Interviewer: How does a nanobody hold on to a surface where oily and aromatic side chains lie among charged and polar ones? Our target is the SLAP domain-containing protein of Companilactobacillus keshanensis, possibly just one domain of it.

The target sequence is MIRLQLAPNSDWKNDKKMVLDGVTYYRVSTNAWVKASDVYIYVYNKSKVRVNPDKNTRVIKPTGKLTDRALESSTDWKTDRYATINNEMYYRVSTEGFVKASEVHEYK

The starting nanobody, numbered sequentially along its chain, is DVQLQASGGGSVQAGGSLRLSCVASQNIFSTVSGGWYRQVPGSQRERVALIFKKLIEYAGSVEGRFTISRDNAKNSIYLQMNNLKPEDSAVYYCRANYNRVYWGQGTQVTVSS

The predicted pose of the binder on its target:
């Protein structure tokens, strides 16, 4: 399945949400809806995260697919957004790389 | 270390409401993810609701009926559960990710038909 990424830096305001036959949709304009599975919702947030000390954290793509990369425990990474992917909270750490918010912690 | 204390469980008839509370021993919910999970015996802990900064997520089975909220002045998160159904019966746990994952003790919710 080709996951539709909104254009880079293209922020869509969604004002309504619906569930139709178990599929969630977001309204992006008066007569336009997108499937939740084709987009991710994020908040711009320029900050820093440190990987929690107990284990390395795996990097995923915005589609939710695991990559073969992991960030080493207790290392520091810049982030510019946090997002919901597959009903989990993530920080973006590279152009298409995300890590679970539960496996890192934000600092200033 | 952080301690989480969950409360507010009880028995209620179907269609009723309960409000769960989770108090943290320090102010963490302003900067870390908080959440509610539930578990029935013999099953894995199921994610019910998450709150992380401006983002909120619900399990599909509770969306429209449950509301998670946060009160940073009280170091607390809450779960307002409306229109309860027997299938909502479970032990409910609050969770926070701070420097590691912390769990509260469970609080039992029992919904009778």
């Amino acid at each position: 399945m080709i996951r539709l990424q909104l254009a880079p830096n293209s922020d869509w305001k969604n004002d309504k949400k619906m569930v139709l036959d178990g599929v969630t949709y977001y309204r992006v304009s008066t007569n336009a809806w997108v499937k939740a599975s084709d987009v991710y919702i994020y908040v711009y947030n320029k900050s820093k995260v440190r990987v929690n000390p107990d284990k390395n954290t795996r990097v995923i793509k915005p589609t939710g697919k695991l990559t073969d990369r992991a960030l080493e425990s207790s290392t520091d990474w810049k982030t510019d957004r946090y997002a919901t992917i597959n009903n989990e909270m993530y920080y973006r750490v590279s152009t298409e790389g995300f890590v679970k918010a539960s496996e890192v912690h934000e600092y200033k | 270390d952080v301690q989480l204390q969950a409360s507010g469980g009880g028995s209620v008839q179907a269609g009723g409401s309960l409000r769960l509370s989770c108090v943290a021993s320090q102010n963490i919910f302003s900067t870390v993810s908080g959440g509610w999970y539930r578990q029935v015996p013999g099953s894995q802990r199921e994610r019910v609701a998450l709150i992380f900064k401006k983002l909120i997520e619900y399990a599909g089975s509770v969306e429209g009926r449950f509301t998670i909220s946060r009160d940073n002045a009280k170091n607390s998160i809450y779960l307002q559960m409306n229109n309860l159904k027997p299938e909502d019966s479970a032990v409910y746990y609050c969770r926070a990710n701070y420097n590691r994952v912390y769990w509260g003790q469970g609080t039992q919710v029992t919904v009778s038909s």

Designer: It has to cover the oily parts while giving the polar groups partners. Initially the binder's CDR2 loop lies across the target's Val43, Tyr82 and Met89. Every structure and binding change here is a computed prediction, not an observation. Each mutant is compared with the parent, the best design so far.

Interviewer: With lysine 53 to histidine and asparagine 99 to glycine, is the complex more or less stable?

Designer: Less stable, by prediction. Lys53 in CDR2 rests against the target's Tyr82 and forms a salt bridge with Glu106, while Asn99 in CDR3 only grazes the target's Asn52. The mutant has no reliable placement. Histidine is shorter and mostly uncharged, but either swap could be responsible.

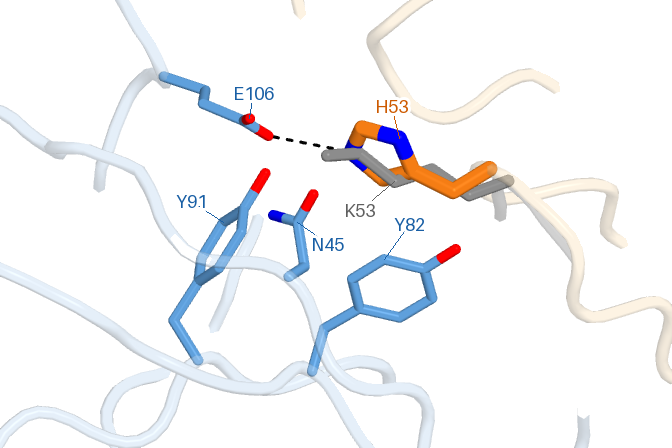
Lysine 53 to histidine near the target's Tyr82 and Glu106, with the old side chain gray, the new one orange and target residues blue. Throughout, dashed lines are the polar contacts of just the one model drawn; the discussion ignores those that don't recur across predictions.

Interviewer: Does serine 33 to valine make a weaker binder?

Designer: No, a much stronger one is predicted. Ser33 in CDR1 has no lasting contact, whereas valine meets the target's Met89, plausibly a good match of nonpolar surfaces. Binder Lys53 also gains a hydrogen bond to the target's Asn45, and binder Tyr98 engages Asn52 and His105. This becomes the parent.

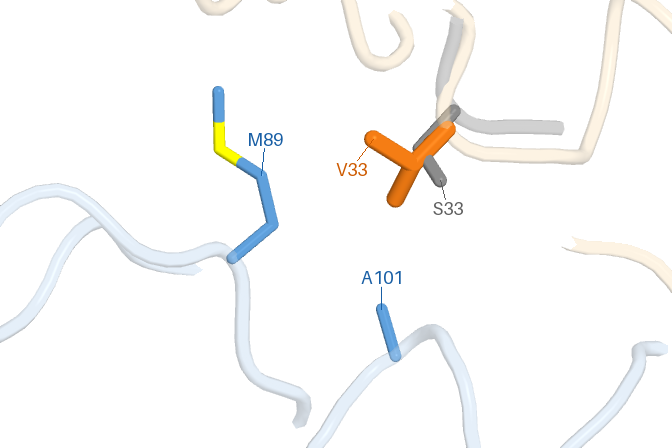
Serine 33 to valine beside the target's Met89 and Ala101.

Interviewer: Does lysine 53 to leucine reduce binding?

Designer: Yes, sharply, in the model, which finds no convincing arrangement. Leucine might cover the target's Tyr82, but it cannot replace lysine's bonds to Asn45 and Glu106.

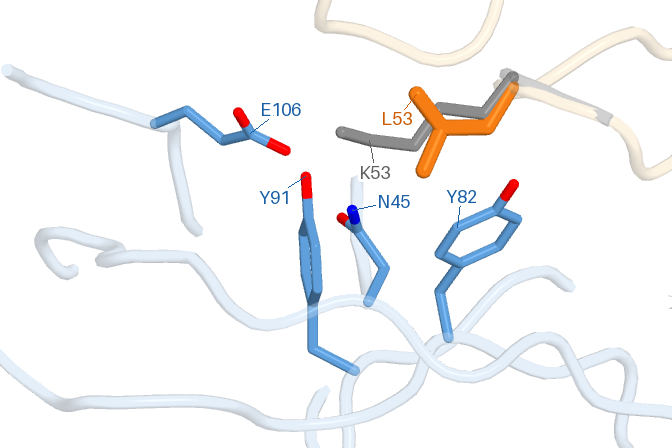
Lysine 53 to leucine, overlaid on the parent's pose, near the target's Asn45, Tyr82 and Glu106.

Interviewer: Is lysine 53 to isoleucine worth pursuing?

Designer: No, predicted binding is far worse, again without a dependable pose. A differently branched hydrocarbon still lacks the charged tip, which is probably what matters.

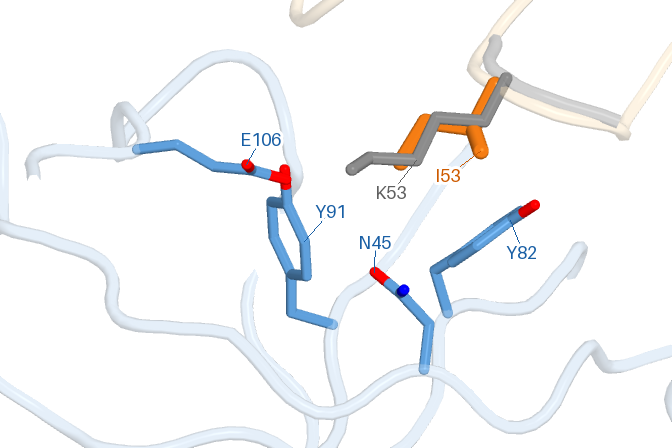
Lysine 53 to isoleucine, overlaid on the parent's pose, near the target's Asn45, Tyr82 and Glu106.

Interviewer: Would leucine 55 to methionine strengthen the grip?

Designer: No, the computed grip weakens. Leu55 in CDR2 nestles against the target's Ile2, Val43, Tyr82, Ala83 and Met89. Methionine gives up Ile2 but reaches Ile41, Tyr42 and Thr84. Those contacts don't explain the loss, though methionine's flexibility may carry a cost.

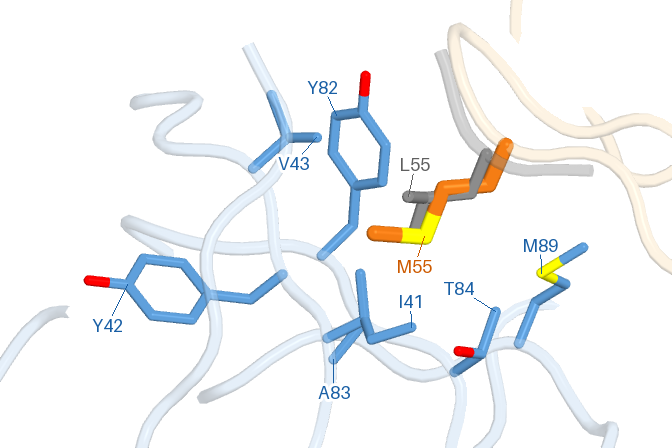
Leucine 55 to methionine among the target's Ile41, Val43, Tyr82 and Met89.

Interviewer: What would you expect from leucine 55 to proline with tyrosine 98 to phenylalanine?

Designer: Expect much weaker binding. The model cannot place this mutant with confidence. Proline shortens the side chain and constrains the backbone. Phenylalanine could in principle keep Tyr98's backbone hydrogen bond to the target's Asn52 and its contact with His105, so I suspect proline, without being able to separate them.

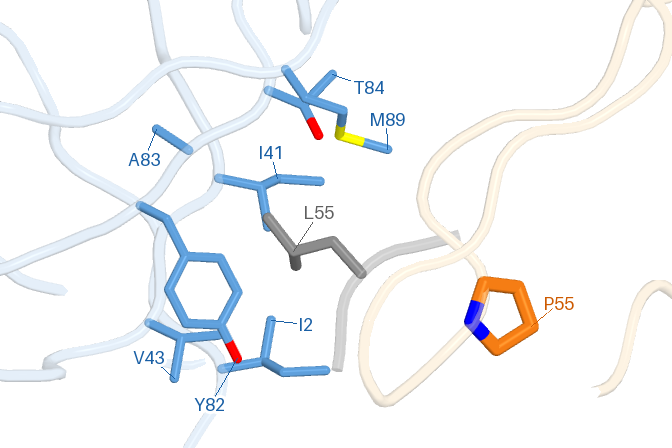
Leucine 55 to proline, overlaid on the parent's pose, near the target's Val43, Tyr82 and Met89.

Interviewer: Do lysine 53 to leucine and asparagine 97 to glutamine make the complex more or less stable?

Designer: Far less stable, as modelled, with no trustworthy pose. Asn97 in CDR3 touches the target's Ser102, but the leucine swap alone already does comparable damage, so we learn little about glutamine.

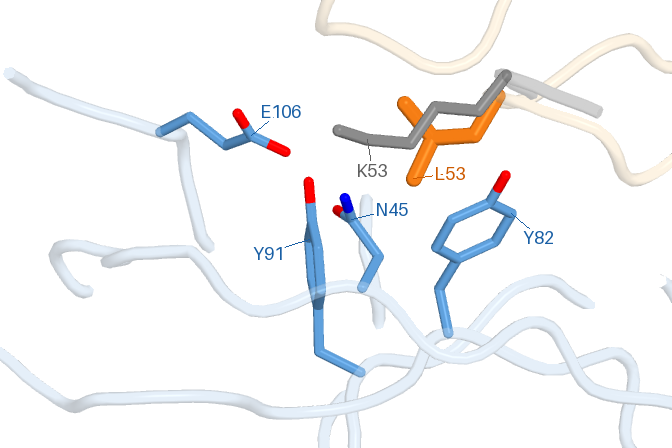
Lysine 53 to leucine in the double mutant, overlaid on the parent's pose, near the target's Tyr82 and Glu106.

Interviewer: I wonder whether lysine 53 to glycine gives a weaker binder.

Designer: Yes, much weaker by prediction, and its placement is uncertain. Glycine removes both the chain lying against the target's Tyr82 and the amine serving Asn45 and Glu106. Unwanted bulk therefore seems unlikely to be the whole problem with the other replacements.

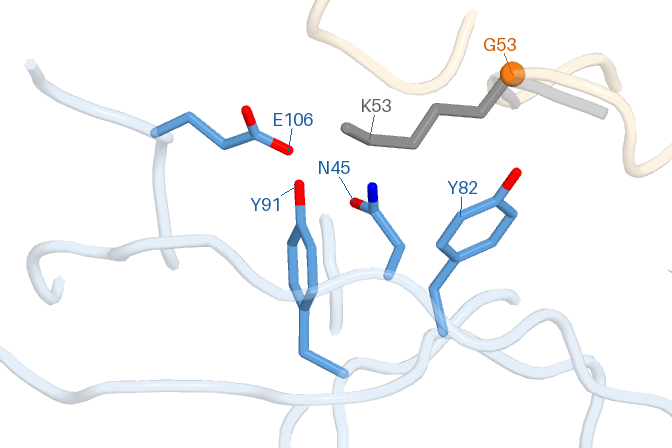
Lysine 53 to glycine, overlaid on the parent's pose, near the target's Asn45, Tyr82 and Glu106.

Interviewer: Does glycine 34 to alanine reduce binding?

Designer: No, predicted binding increases, and this is the new parent. Neither residue at this CDR1 position makes steady target contact, and binder Arg47 even stops leaning on the target's Asn87. The contacts offer no explanation; perhaps the methyl group steadies the nanobody itself.

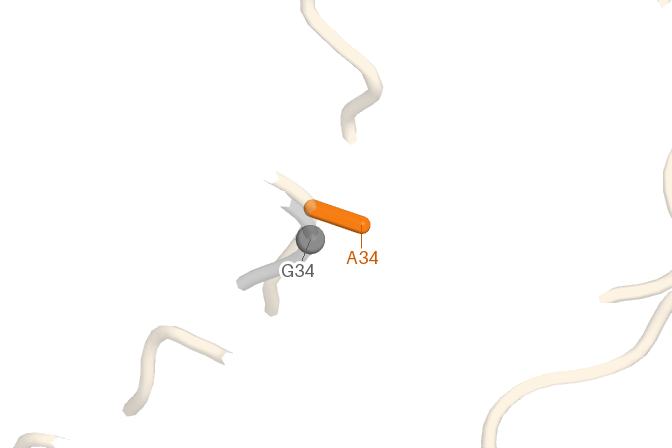
Glycine 34 to alanine, with no target residue close enough to draw.

Interviewer: Is leucine 55 to glycine with asparagine 99 to alanine worth pursuing?

Designer: No, computed binding is far worse, and no credible pose emerges. Glycine strips away the side chain covering the target's patch around Val43, and alanine trims one that now touches His105. Both could contribute.

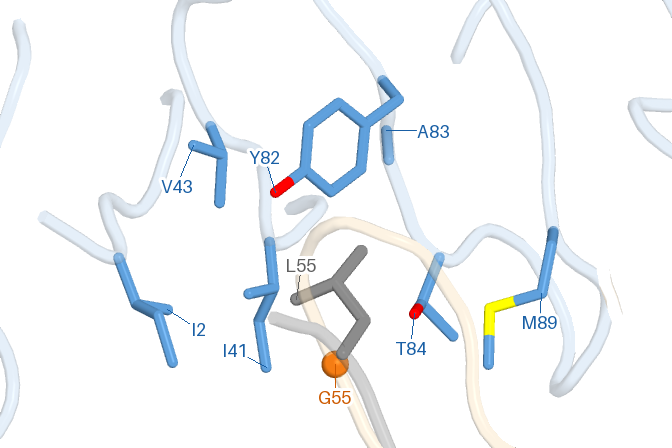
Leucine 55 to glycine, overlaid on the parent's pose, near the target's Val43, Tyr82 and Met89.

Interviewer: Would phenylalanine 52 to tryptophan tighten the grip?

Designer: No, the predicted grip is much weaker. Phe52 in CDR2 sits among the target's Tyr82, Met89, Tyr91 and Ala101, while the mutant finds no assured position. The larger ring system may fit that space poorly.

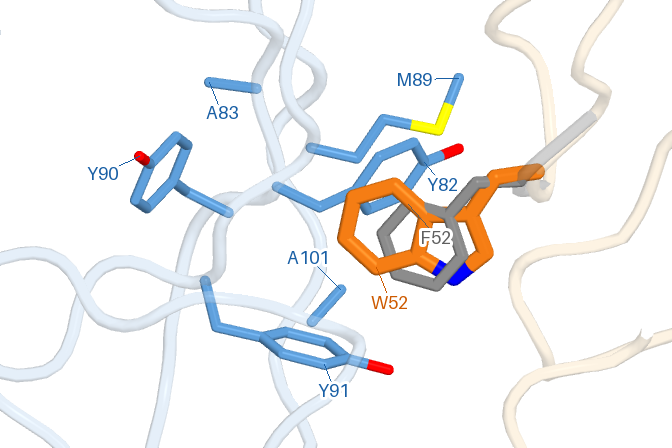
Phenylalanine 52 to tryptophan among the target's Tyr82, Met89, Tyr91 and Ala101.

Interviewer: What should we expect from leucine 55 to phenylalanine?

Designer: Expect roughly unchanged binding, so the parent stays. The ring trades the target's Ile2 for Ile41, Tyr42 and Thr84, while binder Arg47 and Glu57 lose hydrogen bonds to the target's Asn87. Gains and losses may cancel. Methionine touches the same residues yet fares worse, so contacts alone don't decide this position.

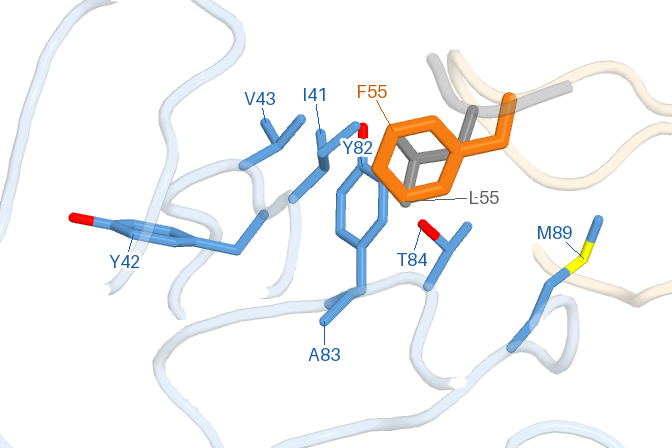
Leucine 55 to phenylalanine among the target's Ile41, Val43, Tyr82 and Met89.

Interviewer: With asparagine 99 to isoleucine and valine 101 to threonine, is the complex more or less stable?

Designer: More stable, the model says, and both swaps enter the parent. Ile99 keeps asparagine's contact with the target's His105, adds Pro53, and makes a backbone hydrogen bond to Asn52. A nonpolar side chain plausibly suits those rings. Binder position 101 has no steady contact before or after, but this pair cannot apportion the credit.

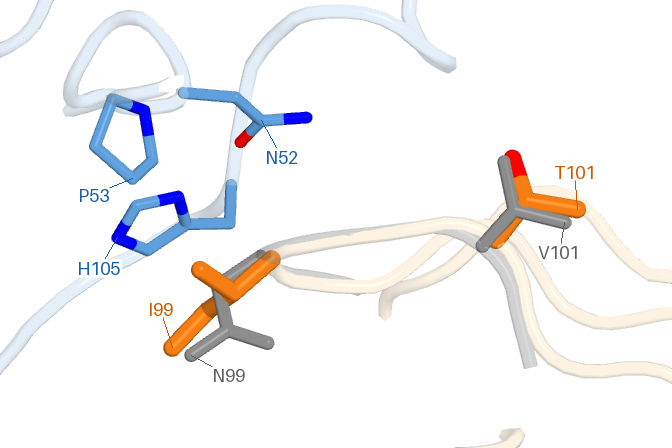
Asparagine 99 to isoleucine and valine 101 to threonine, with the target's Asn52, Pro53 and His105.

Interviewer: Do threonine 31 to glycine and leucine 55 to threonine make a weaker binder?

Designer: Yes, far weaker, by prediction. Thr31 in CDR1 rests on the target's Glu106, which glycine only brushes. Thr55 hydrogen-bonds to the target's Tyr82 and keeps Met89, but lets go of Ile2, Val43 and Ala83. A polar bond may be poor compensation for that nonpolar cover, though neither swap is isolated.

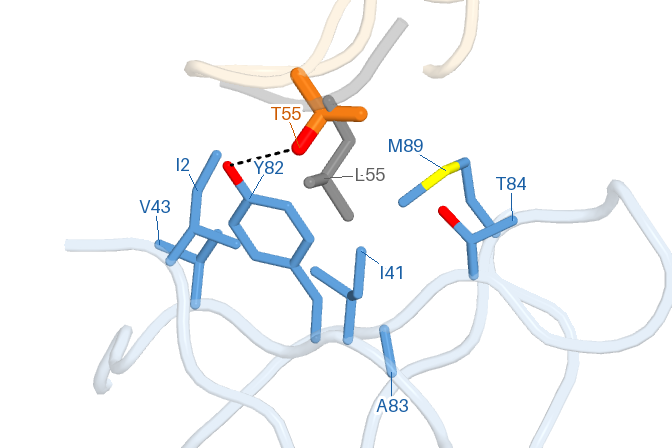
Leucine 55 to threonine near the target's Val43, Tyr82 and Met89.

Interviewer: Do valine 33 to serine and isoleucine 99 to asparagine reduce binding?

Designer: Yes, greatly, in the model. Val33 now contacts the target's Met89 and Ala101, which serine scarcely reaches. Asn99 keeps the target's His105 but loses Pro53 and the bond to Asn52. Undoing both earlier swaps together fits a preference for nonpolar side chains at these positions.

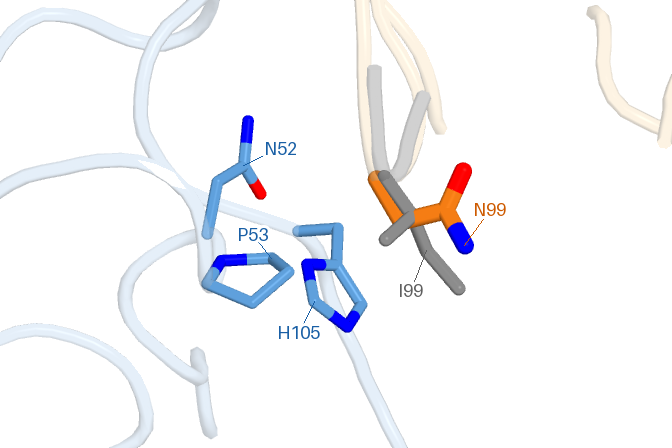
Isoleucine 99 to asparagine beside the target's Asn52, Pro53 and His105.

Interviewer: Is valine 33 to tyrosine with lysine 54 to isoleucine worth pursuing?

Designer: No, predicted binding is worse. Tyr33 keeps valine's partners, adds the target's Ser102 and hydrogen-bonds to Glu88. Ile54 in CDR2 keeps the target's Val43 and adds Ile2, but lacks Lys54's backbone bond to Tyr82. Binder Tyr98 also loses its bond to the target's Asn52. Either swap might be shifting the loops.

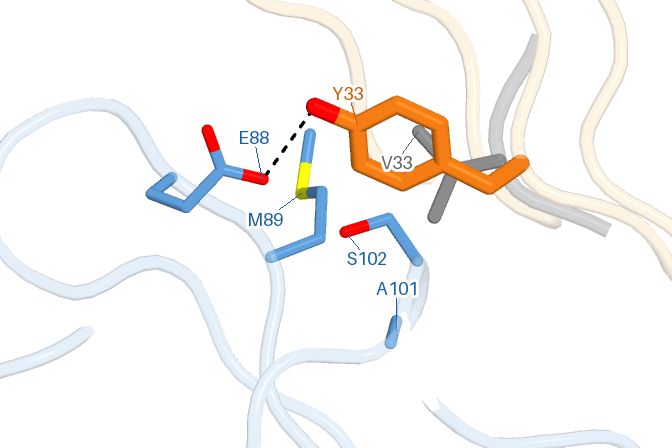
Valine 33 to tyrosine beside the target's Glu88, Met89, Ala101 and Ser102.

Interviewer: Would phenylalanine 52 to threonine strengthen the grip?

Designer: No, the computed grip weakens greatly, with no clear binding pose. Small, polar threonine probably cannot fill the space the ring occupies between the target's Tyr82, Met89 and Tyr91.

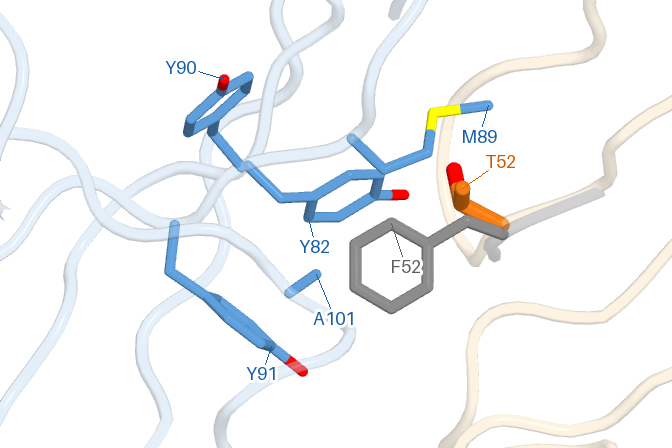
Phenylalanine 52 to threonine, overlaid on the parent's pose, near the target's Tyr82, Met89 and Tyr91.

Interviewer: What would you expect from phenylalanine 52 to tryptophan in the current parent?

Designer: Expect much weaker binding. This time tryptophan is placed, keeping phenylalanine's partners and adding the target's Tyr90. But binder Leu55 loses the target's Val43, and binder Glu57 its hydrogen bond to Asn87, suggesting that the extra bulk displaces its neighbors.

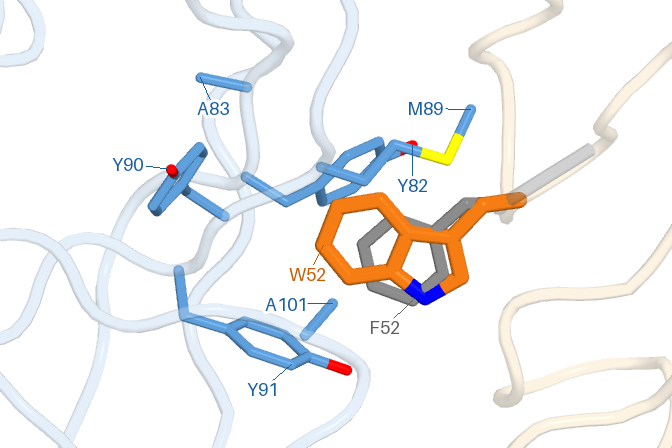
Phenylalanine 52 to tryptophan among the target's Tyr82, Met89, Tyr90 and Tyr91.

Interviewer: Does isoleucine 99 to glycine leave the complex more or less stable?

Designer: Less stable, as predicted. Glycine retains the backbone bond to the target's Asn52 but loses Pro53 and His105, and neighboring binder Tyr98 loses its hold too. This single swap suggests that the isoleucine side chain itself contributes.

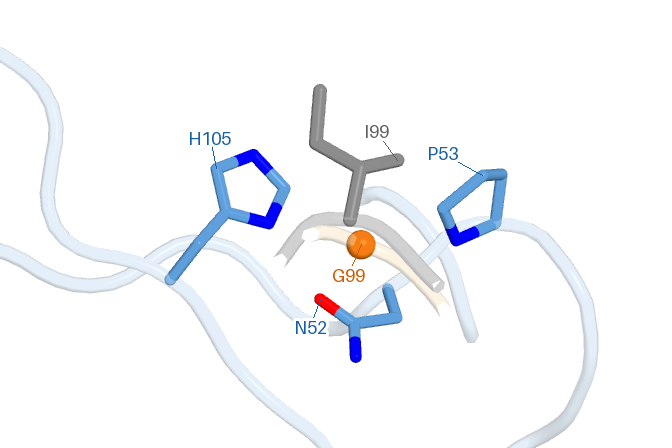
Isoleucine 99 to glycine beside the target's Asn52, Pro53 and His105.

Interviewer: Which design comes out best overall?

Designer: The one carrying serine 33 to valine, glycine 34 to alanine, asparagine 99 to isoleucine and valine 101 to threonine. Its predicted binding is far better than the start's, and its interface is confidently modelled.

Its sequence is DVQLQASGGGSVQAGGSLRLSCVASQNIFSTVVAGWYRQVPGSQRERVALIFKKLIEYAGSVEGRFTISRDNAKNSIYLQMNNLKPEDSAVYYCRANYIRTYWGQGTQVTVSS

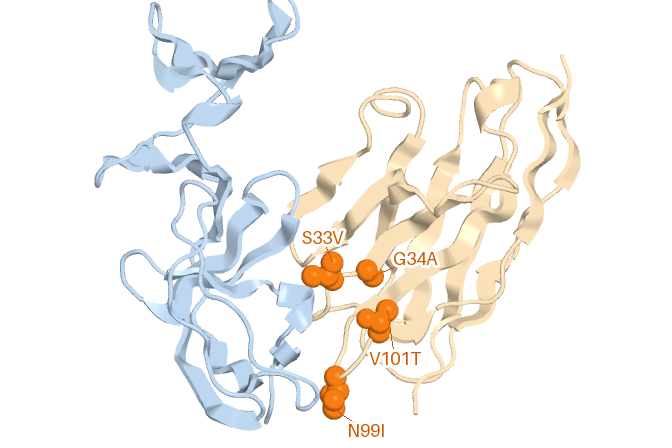
The whole final complex, target pale blue and binder pale orange, with side chains that differ from the start as orange spheres.

Interviewer: So what does this target want from a binder?

Designer: The predictions favor a CDR2 with Phe52 among the target's Tyr82, Met89 and Tyr91, Lys53 reaching Asn45 and Glu106, and leucine or phenylalanine at 55 covering the patch around Val43. On either side they favor branched nonpolar residues: binder Val33 against the target's Met89 and Ala101, and binder Ile99 against Pro53 and His105. Binder Ala34 seems to help indirectly. Salt bridges from binder Arg47 and Glu63 to the target's Glu88 and Lys17 are modelled too, but untested by swaps.

The predictions argue against removing the charge at binder position 53, enlarging or shrinking the ring at 52, using methionine at 55, or cutting 99 back to glycine. Small residues at 55 also look unfavorable, though they appear only in paired swaps. At this site, touching more of the target does not by itself improve predicted binding.